Reading the interface of a minibinder for a Rho guanine nucleotide exchange factor

The surface this binder covers is made mostly of beta strands, with greasy side chains among polar ones and loops at the margins. It belongs to a Rho guanine nucleotide exchange factor from Eubacteriales, possibly just one domain of the protein. The binder has 65 residues and two helices. All structures and effects on binding come from a computer model's assessment of the interface, not from experiment.

Target: MTKDVLVTISGNQFATDEGAVEVVTTGTYYMKNGKHYVLYEVQSEANGPVTKNRVKFHDGHFEMTKKGEHNGFLSFDRDQKTTNIYQSPAGPLHVDVATSQLDFTEADTEISVKIKYALEINYQFISECEVDFKIRARAAE

Starting binder: MKFFFPDVFWYQLYRAILEYEIIVGRKLAEEAKKRKDDELYNIAKAEIKELNEELERLRRAFRRQ

Here is the predicted structure of the unmutated complex.
């Protein structure tokens, strides 16, 4: 895997009429202490604020941190439900992530991660989702 | 409340939060109807309407990516 990568994130929510959605961007990849790190930035408007994302994963665990106008943290664990508390105008939101699939495929120039998970908010089931996260080697410019 | 969706993961989370708030609003409306509290019922219905409008704006904004 090269340091400069193409990042593709695609996903779907089950039981909705929306088709799959996809984000493609460039990013930076490195390994440290047996863990994979991917850094990428997203800007939803041409002159809007930039969100900086850090993805970190190893076998059985995938997490992401975003920093920008709004900060956030999500984690996915094959063996346990993961929890984060988000503040909202209506009070705290206890967000649970129950991961049913977390599969990694690693090749010389590509890493793919398939995630299926359920979201519960304040102990209420809300939705079941899937995401495909892929990085592919690219030449530095 | 405004929310940027830089990628698919955060879009899925924010959508789930809005859907949760709609569920809460519906439960409040149902309780207000039982108590015959017309003022609370109208407040709950207006909140549900605003949340559904925000959910629609979210769908439109994300599809442009």
């Amino acid at each position: 895997m090269t340091k400069d990568v193409l990042v593709t994130i695609s996903g779907n929510q089950f039981a909705t009429d929306e088709g799959a959605v996809e984000v493609v961007t460039t990013g930076t990849y490195y390994m440290k202490n047996g863990k994979h790190y991917v850094l990428y930035e997203v800007q939803s408007e041409a002159n809007g604020p930039v969100t900086k994302n850090r993805v970190k994963f190893h076998d059985g665990h995938f997490e992401m941190t975003k920093k920008g106008e709004h900060n956030g943290f999500l984690s996915f664990d094959r063996d346990q439900k993961t929890t984060n508390i988000y503040q909202s105008p209506a009070g705290p939101l206890h967000v649970d992530v129950a991961t049913s699939q977390l599969d990694f495929t690693e090749a010389d120039t590509e890493i793919s991660v398939k995630i299926k998970y359920a979201l519960e908010i304040n102990y209420q089931f809300i939705s079941e989702c899937e995401v495909d996260f892929k990085i592919r080697a690219r030449a530095a410019e | 409340m405004k929310f940027f969706f830089p990628d698919v993961f955060w879009y899925q989370l924010y959508r789930a939060i809005l859907e949760y708030e709609i569920i809460v609003g519906r439960k409040l409306a149902e309780e207000a109807k039982k108590r015959k509290d017309d003022e609370l019922y109208n407040i709950a219905k207006a909140e549900i309407k605003e949340l559904n409008e925000e959910l629609e704006r979210l769908r439109r904004a994300f599809r442009r990516q």

Each round alters the current lead, the best design so far. Swapped residues are always the binder's, and the partners they touch are the target's.

Q: Ile17, in the first helix, rests against target Leu93 and Ile121. What does Ile17Met do?

A: Predicted affinity is essentially unchanged, so the starting design stays. Methionine keeps both partners and adds Tyr86, suggesting that either greasy side chain serves here.

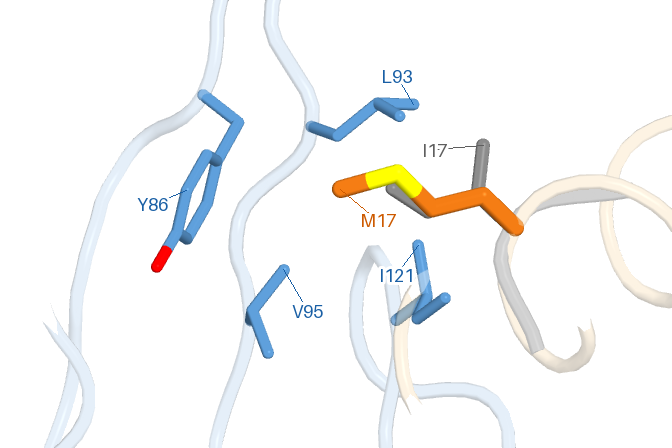
Ile17Met beside target Tyr86, Leu93 and Ile121, with the old side chain gray, the new one orange and target residues blue. Each close-up shows one of several predicted models, with close polar atoms joined by dashes; the text goes by what most predictions agree on, which may be fewer bonds.

Q: In the opening loop, Phe4 touches target Pro49, while Asp7 touches Ile9 and hydrogen-bonds to Tyr40. Helical Tyr11 hydrogen-bonds to Glu18. What follows from Phe4Ala, Asp7Val and Tyr11Met?

A: Predicted affinity holds steady, and none is kept. Val7 settles against Val42, while Ala4 and Met11 only graze the target. New packing by the binder's first few residues may offset the lost hydrogen bonds.

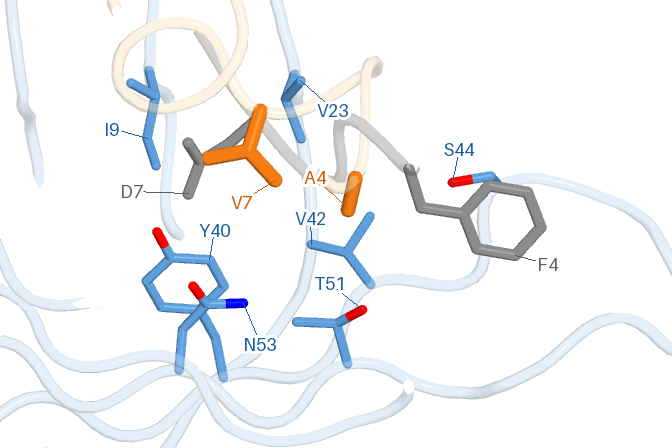
Asp7Val and Phe4Ala near target Tyr40, Val42 and Thr51.

Q: Ile23, farther along the first helix, leans on target Gln124. How does Ile23Met fare?

A: It makes no real difference to predicted affinity and is dropped. Methionine meets the same glutamine, a polar partner that probably has little preference between them.

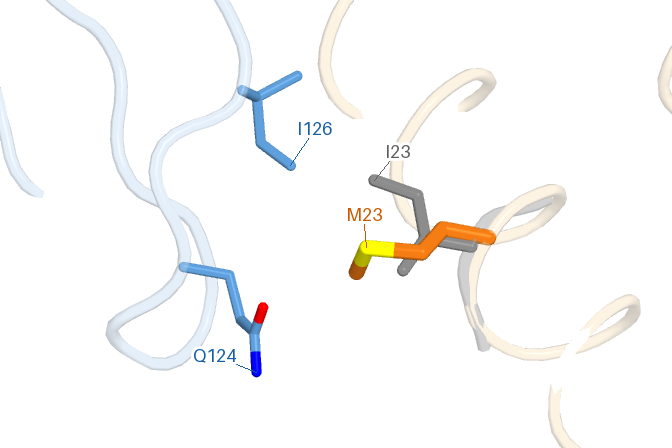
Ile23Met beside target Gln124 and Ile126.

Q: Lys2 makes a backbone hydrogen bond with target His70. Gln12 hydrogen-bonds to Tyr117 and the backbone of Asn12 and Glu130. In the second helix, Leu51 has no stable partner and Phe62 covers target Val21 and Val23. What about Lys2Tyr, Gln12Leu, Leu51Tyr and Phe62Met?

A: Predicted affinity increases, and all four enter the current lead. Leu12 packs against Asn12 and Cys129, Met62 retains Val21, and neither tyrosine finds a steady partner. Burying leucine may cost less than stripping water from glutamine, but no single swap can be credited.

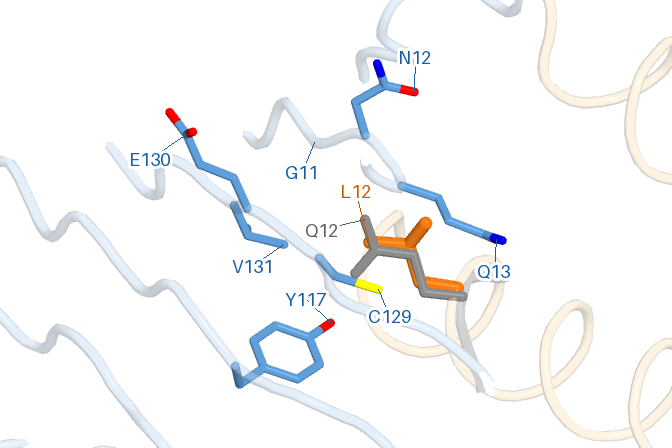
Gln12Leu among target Asn12, Tyr117, Cys129 and Glu130.

Q: Along the first helix, Tyr11 now touches target Val21, Leu13 meets Leu74, Tyr86 and Val95, and Ala16 faces Leu119 and Ile126. What happens with Tyr11Ala, Leu13Ala and Ala16Val?

A: The trio decreases predicted affinity and is discarded. Val16 adds Ile121, but Ala11 loses touch and Ala13 only brushes Leu119. Shrinking those side chains plausibly leaves greasy surface uncovered, though valine's weaker taste for helices could also contribute.

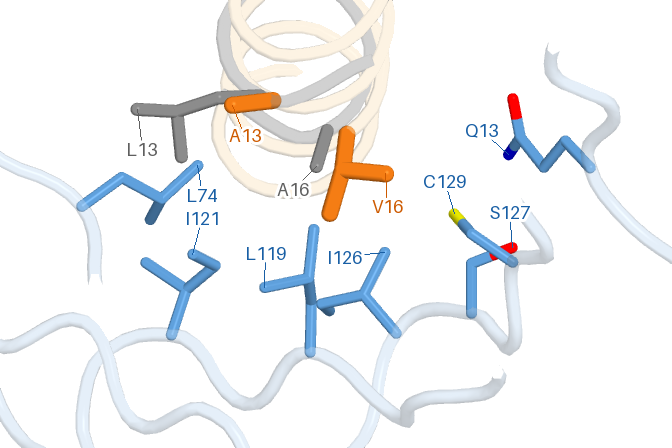
Ala16Val and Leu13Ala near target Leu74, Leu119, Ile121 and Ile126.

Q: Ile17 sits on target Leu93 and Ile121. Glu21 skims Ser88, Ala90 and Leu93, and Ile23 skims Gln124 and Ile126. What comes of Ile17Met, Glu21Leu and Ile23Met together?

A: Predicted affinity increases, making this the current lead. Met17 extends to Tyr86 and Ser88, while Leu21 and Met23 make only glancing contact. Binder Tyr2 also gains Gln87 and Ser88. Each methionine was neutral alone in the starting design, so removing a charge beside a largely nonpolar loop may help, but Glu21Leu is not isolated.

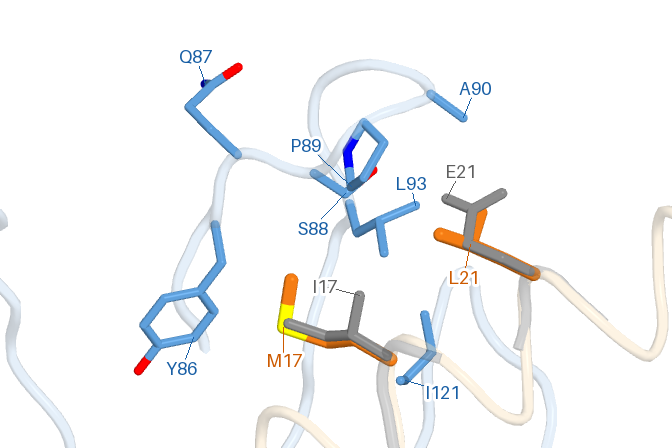
Ile17Met and Glu21Leu near target Tyr86, Ser88, Pro89, Ala90 and Leu93.

Q: Phe4 now lies against target Glu69 and His70. Tyr11 engages Glu18 and Val21, and Arg15 engages Gln13 and Glu18. Tyr20 covers Leu93, Ile121 and Ile126 and hydrogen-bonds to Asn122. How do Phe4Ala, Tyr11Trp, Arg15Lys and Tyr20Trp compare?

A: With these, predicted affinity decreases, and the lead stands. Ala4 has no partner, Trp11 lacks the Glu18 hydrogen bond, and Lys15 keeps a salt bridge to Glu18 but packs less. Trp20 retains its packing and hydrogen-bonds to Gln124 and the Ile121 backbone instead. Several small losses may be adding up.

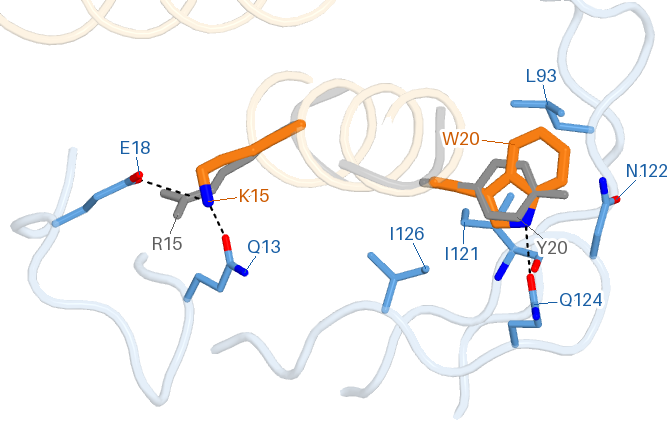
Tyr20Trp and Arg15Lys with target Gln13, Glu18, Ile121, Asn122 and Gln124.

Q: Leu12 touches target Cys129. Arg15 and Glu19 hydrogen-bond to Gln13, and Arg15 and Arg59 form salt bridges with Glu18. What is the effect of Leu12Gln, Arg15Ala, Glu19Arg and Arg59Gln?

A: Predicted affinity stays level, so the lead is retained. Gln12 recovers its original hydrogen bonds, Arg19 takes over pairing with Glu18, and Gln59 hydrogen-bonds to that glutamate. This polar patch seems to accept partners from several binder positions, and leucine at 12 looks dispensable in this combination.

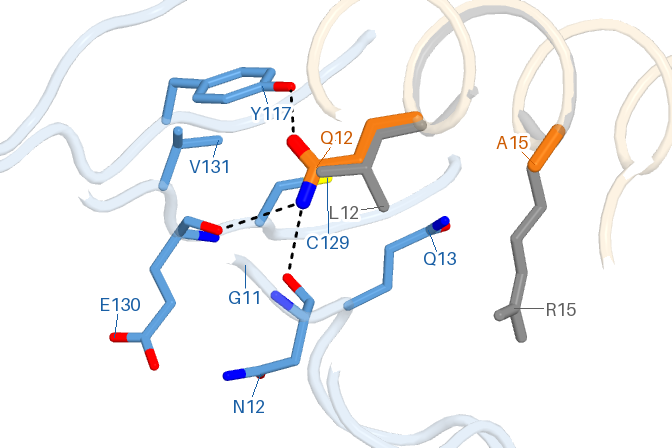
Leu12Gln and Arg15Ala near target Asn12, Gln13, Tyr117 and Cys129.

Q: Met17 spans target Tyr86, Ser88, Leu93 and Ile121. What does Met17Leu bring?

A: Predicted affinity decreases, and methionine stays. Leucine reaches only Leu93 and Ile121, so an unbranched chain may fit better. Yet isoleucine had those same partners and matched methionine in the first round, so reach alone is not the explanation; leucine's shape or the intervening swaps may matter.

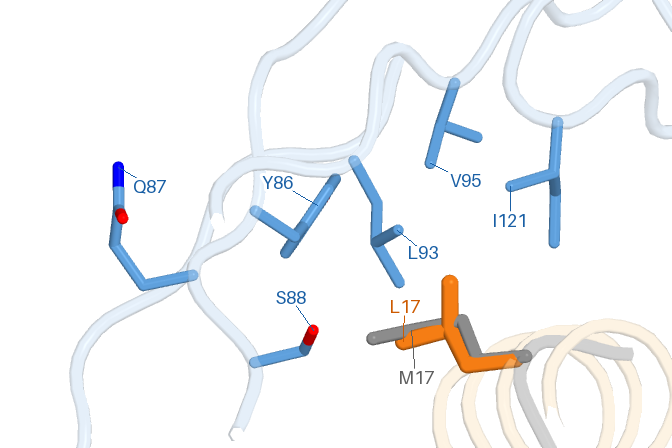
Met17Leu among target Tyr86, Ser88, Leu93 and Ile121.

Q: Pro6, in the opening loop, has no lasting target contact in the current lead. What about Pro6Asn?

A: No appreciable change in predicted affinity results, and proline remains. Asn6 packs against Val42 and Thr51 and hydrogen-bonds to the threonine, but binder Phe4 and Phe5 lose contacts. The loop appears to trade one hold for another.

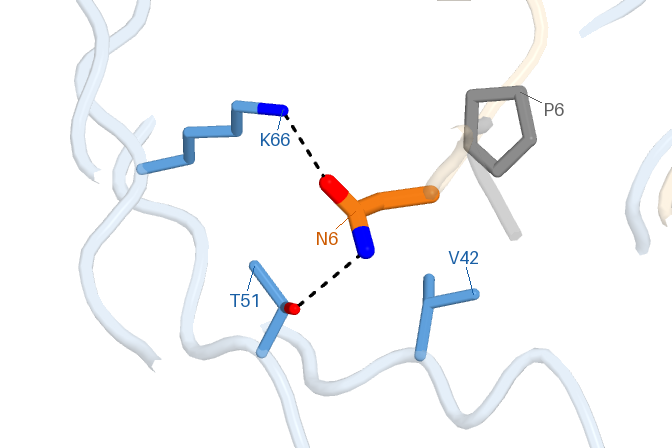
Pro6Asn near target Val42, Thr51 and Lys66.

Q: Val8, at the start of the first helix, nestles among target Ile9, Ser10, Val21, Glu22 and Val23. Tyr14 hydrogen-bonds to Lys66, and Tyr20 to Asn122. Where do Val8Phe, Tyr14Arg and Tyr20Phe leave the design?

A: Predicted affinity decreases sharply, and the swaps are rejected. Phe8 shifts toward Gly11, losing Ile9, Glu22 and Val23. Arg14 has no steady partner, and Phe20 packs as before without the hydrogen bond. An oversized ring at 8 and the missing hydroxyls are all plausible causes.

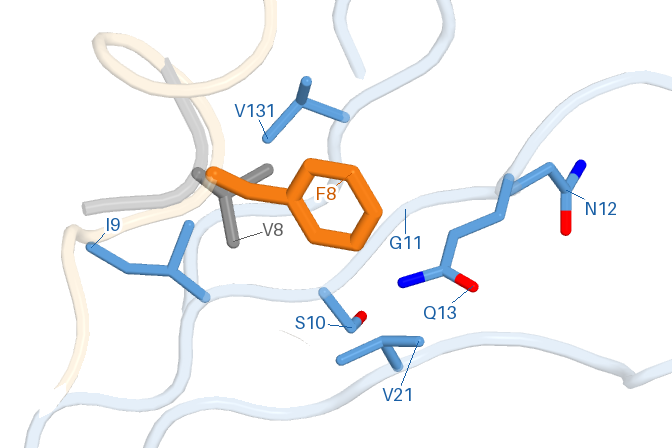
Val8Phe near target Ile9, Ser10, Gly11 and Val21.

Q: Glu30, late in the first helix, has no steady partner on the target. What does the charge reversal Glu30Lys do?

A: Predicted affinity barely moves, and the lead is unchanged. Lysine is equally unengaged. Binder Tyr2 lets go of Gln87 and Ser88, as it does in many variants, so that grip probably counts for little.

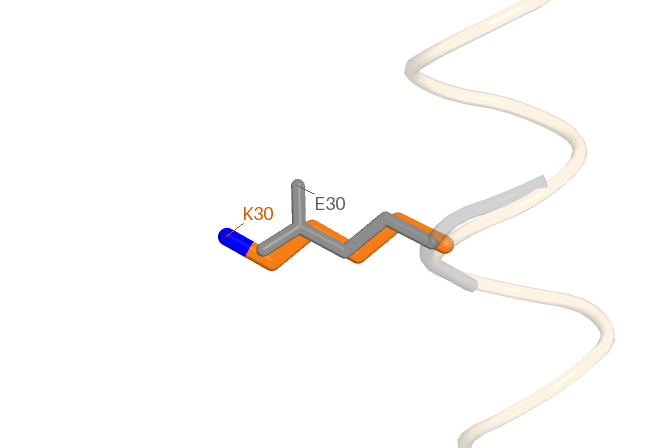
Glu30Lys, with no target residue near enough to be drawn.

Q: Asp7 hydrogen-bonds to target Tyr40, Leu12 touches Cys129, Leu13 lies on Tyr86 and Val95, and Glu19 hydrogen-bonds to Gln13. What results from Asp7Glu, Leu12His, Leu13Phe and Glu19Gly?

A: A large decrease in predicted affinity rules this set out. Glu7, His12 and Phe13 all gain partners, while Gly19 has none, so the contacts explain little. Crowding by the rings, burial of polar histidine or a helix loosened by glycine could be responsible.

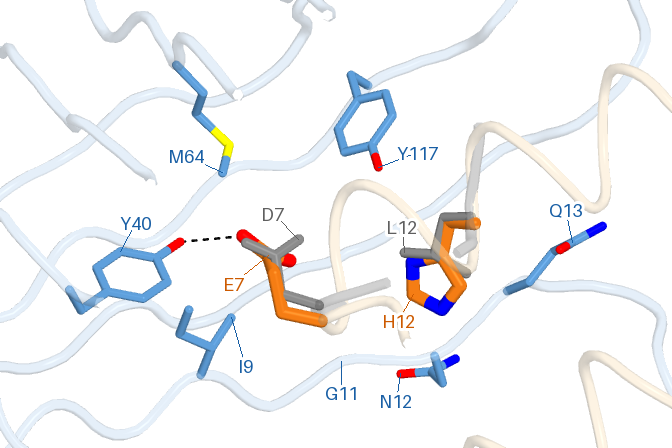
Leu12His and Asp7Glu near target Gly11, Asn12 and Tyr40.

Q: Phe9, in the first helix, fills a pocket of target Ile9, Phe62, Met64, Phe76, Ile115, Val131 and Phe133. Tyr11 engages Glu18 and Val21, and Tyr51 now touches Pro89. How do Phe9Tyr, Tyr11Gln and Tyr51Arg fare?

A: Predicted affinity decreases steeply, and none is adopted. Tyr9 loses Ile115 and Phe133, Gln11 only brushes Val21, and Arg51 disengages. A hydroxyl in so oily a pocket is a likely burden, though the other swaps may share the blame.

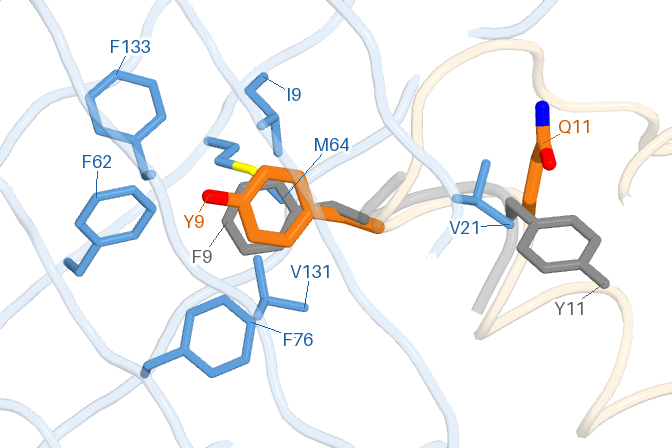
Phe9Tyr and Tyr11Gln with target Val21, Phe62, Met64, Phe76 and Phe133.

Q: Asp7 hydrogen-bonds to target Tyr40, Phe9 occupies its pocket, and Tyr14 hydrogen-bonds to Lys66. What follows from Asp7Trp, Phe9Leu and Tyr14Phe?

A: The lead stays, because predicted affinity decreases greatly. Trp7 spreads over Ile9, Val23, Tyr40 and Met64, and Phe14 still touches Lys66, but both hydrogen bonds disappear. Leu9 picks up Leu74 while losing Ile9, Phe62, Ile115 and Phe133, which suggests an underfilled pocket.

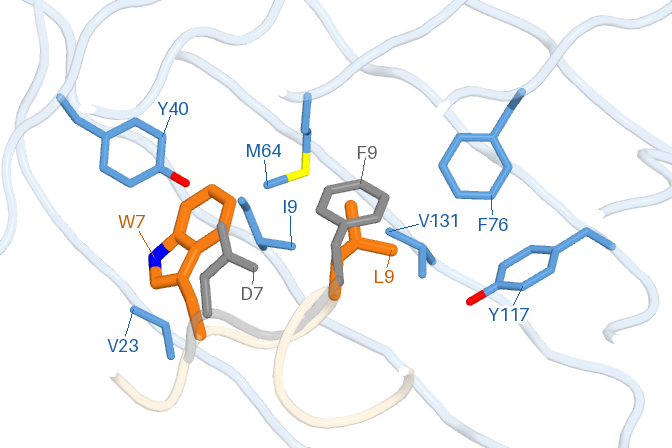
Phe9Leu and Asp7Trp near target Ile9, Tyr40, Met64 and Phe76.

Q: Asn42, in the second helix, makes no regular contact with the target. What about Asn42Lys?

A: Predicted affinity is about the same, and asparagine stays. Lysine also finds no partner, presumably being too far from the interface to matter.

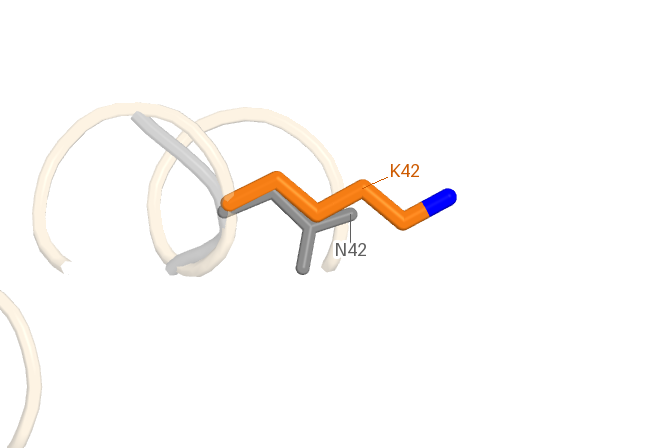
Asn42Lys, with no target residue close enough to show.

Q: Phe4, in the opening loop, rests on target Glu69 and His70. What does Phe4Asp do?

A: This swap increases predicted affinity and joins the current lead. Asp4 keeps His70 and forms a salt bridge with Lys66, while binder Trp10 gains Tyr86. A complementary charge probably suits this polar edge better than a ring. Alanine, tried here only in combinations, could offer no such pairing.

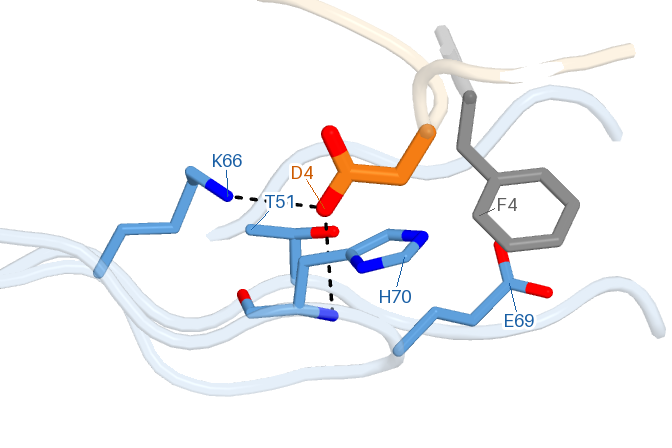
Phe4Asp beside target Lys66, Glu69 and His70.

Q: Tyr2 now touches target Pro89, Phe5 lies along Val42, Gln43 and Ser44, and Val8 sits among Ile9, Val21, Glu22 and Val23. What happens with Tyr2Gln, Phe5Tyr and Val8Asp?

A: Predicted affinity decreases heavily, so the lead is kept. Gln2 detaches, Tyr5 holds only Ser44 and Asp8 only Val23. Binder Phe9 also loses Phe62 and Ile115. A negative charge amid greasy residues and near Glu22 may unsettle that neighboring anchor, though the swaps cannot be separated.

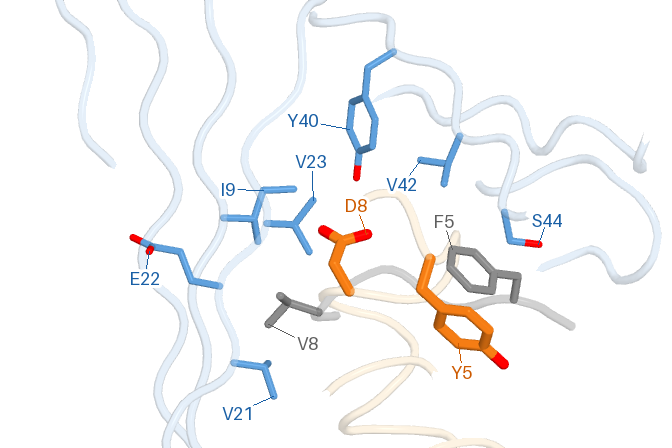
Val8Asp and Phe5Tyr near target Val21, Glu22, Val23, Val42 and Ser44.

Q: Phe5 lines target Val42, Gln43 and Ser44. How does Phe5His compare?

A: Predicted affinity shows little change, and phenylalanine remains. Histidine keeps Gln43 and Ser44 but loses Val42, and binder Trp10 loses its hydrogen bond to Asn53. This partly polar site seems to accept either ring.

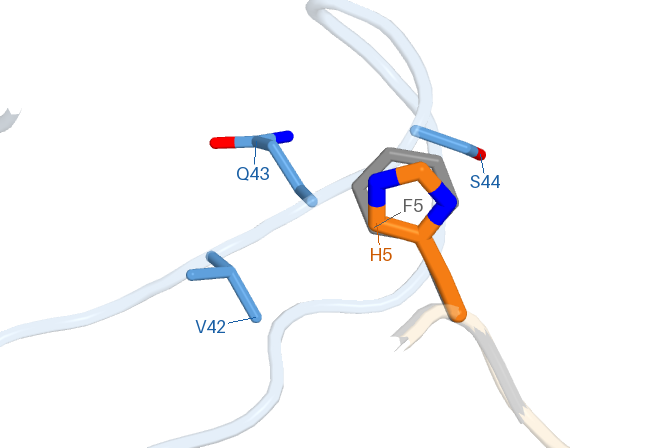
Phe5His beside target Val42, Gln43 and Ser44.

The best design is the lead from round 17, carrying Lys2Tyr, Phe4Asp, Gln12Leu, Ile17Met, Glu21Leu, Ile23Met, Leu51Tyr and Phe62Met. Its predicted affinity is far above that of the start, and its interface is modelled with confidence.

Final binder: MYFDFPDVFWYLLYRAMLEYLIMVGRKLAEEAKKRKDDELYNIAKAEIKEYNEELERLRRAMRRQ

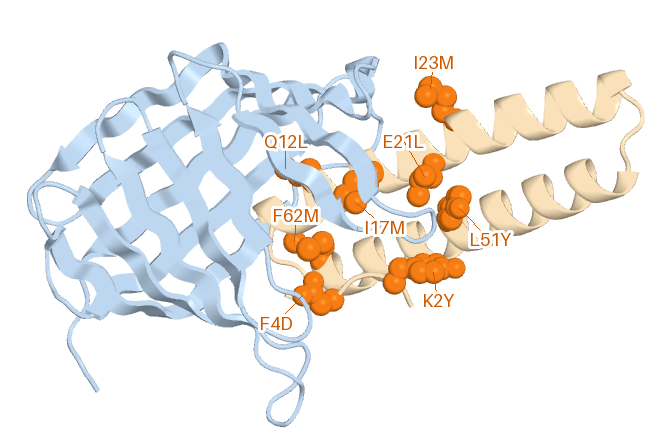
The final complex, with the target pale blue, the binder pale orange and side chains that differ from the start as orange spheres.

The predictions favor a first helix that lays greasy side chains along the target's strands. Phe9 fills the pocket around target Phe62, Phe76 and Val131, flanked by compact Val8 and by Trp10, which covers Met64 and Leu74 but is never varied. Farther along, they favor medium-sized Leu13 against target Tyr86 and Val95, methionine over leucine at 17, and Tyr20 against Ile121 and Asn122. At the polar margins, they favor aspartate at 4 and tyrosine at 14 for target Lys66, and some positive partner for target Glu18.

They disfavor bulk or charge at 8, a smaller or more polar residue at 9, and removing the hydroxyls at 14 and 20, although these warnings all rest on combined swaps. Away from the interface, at 30 and 42, introducing lysine brings no predicted gain.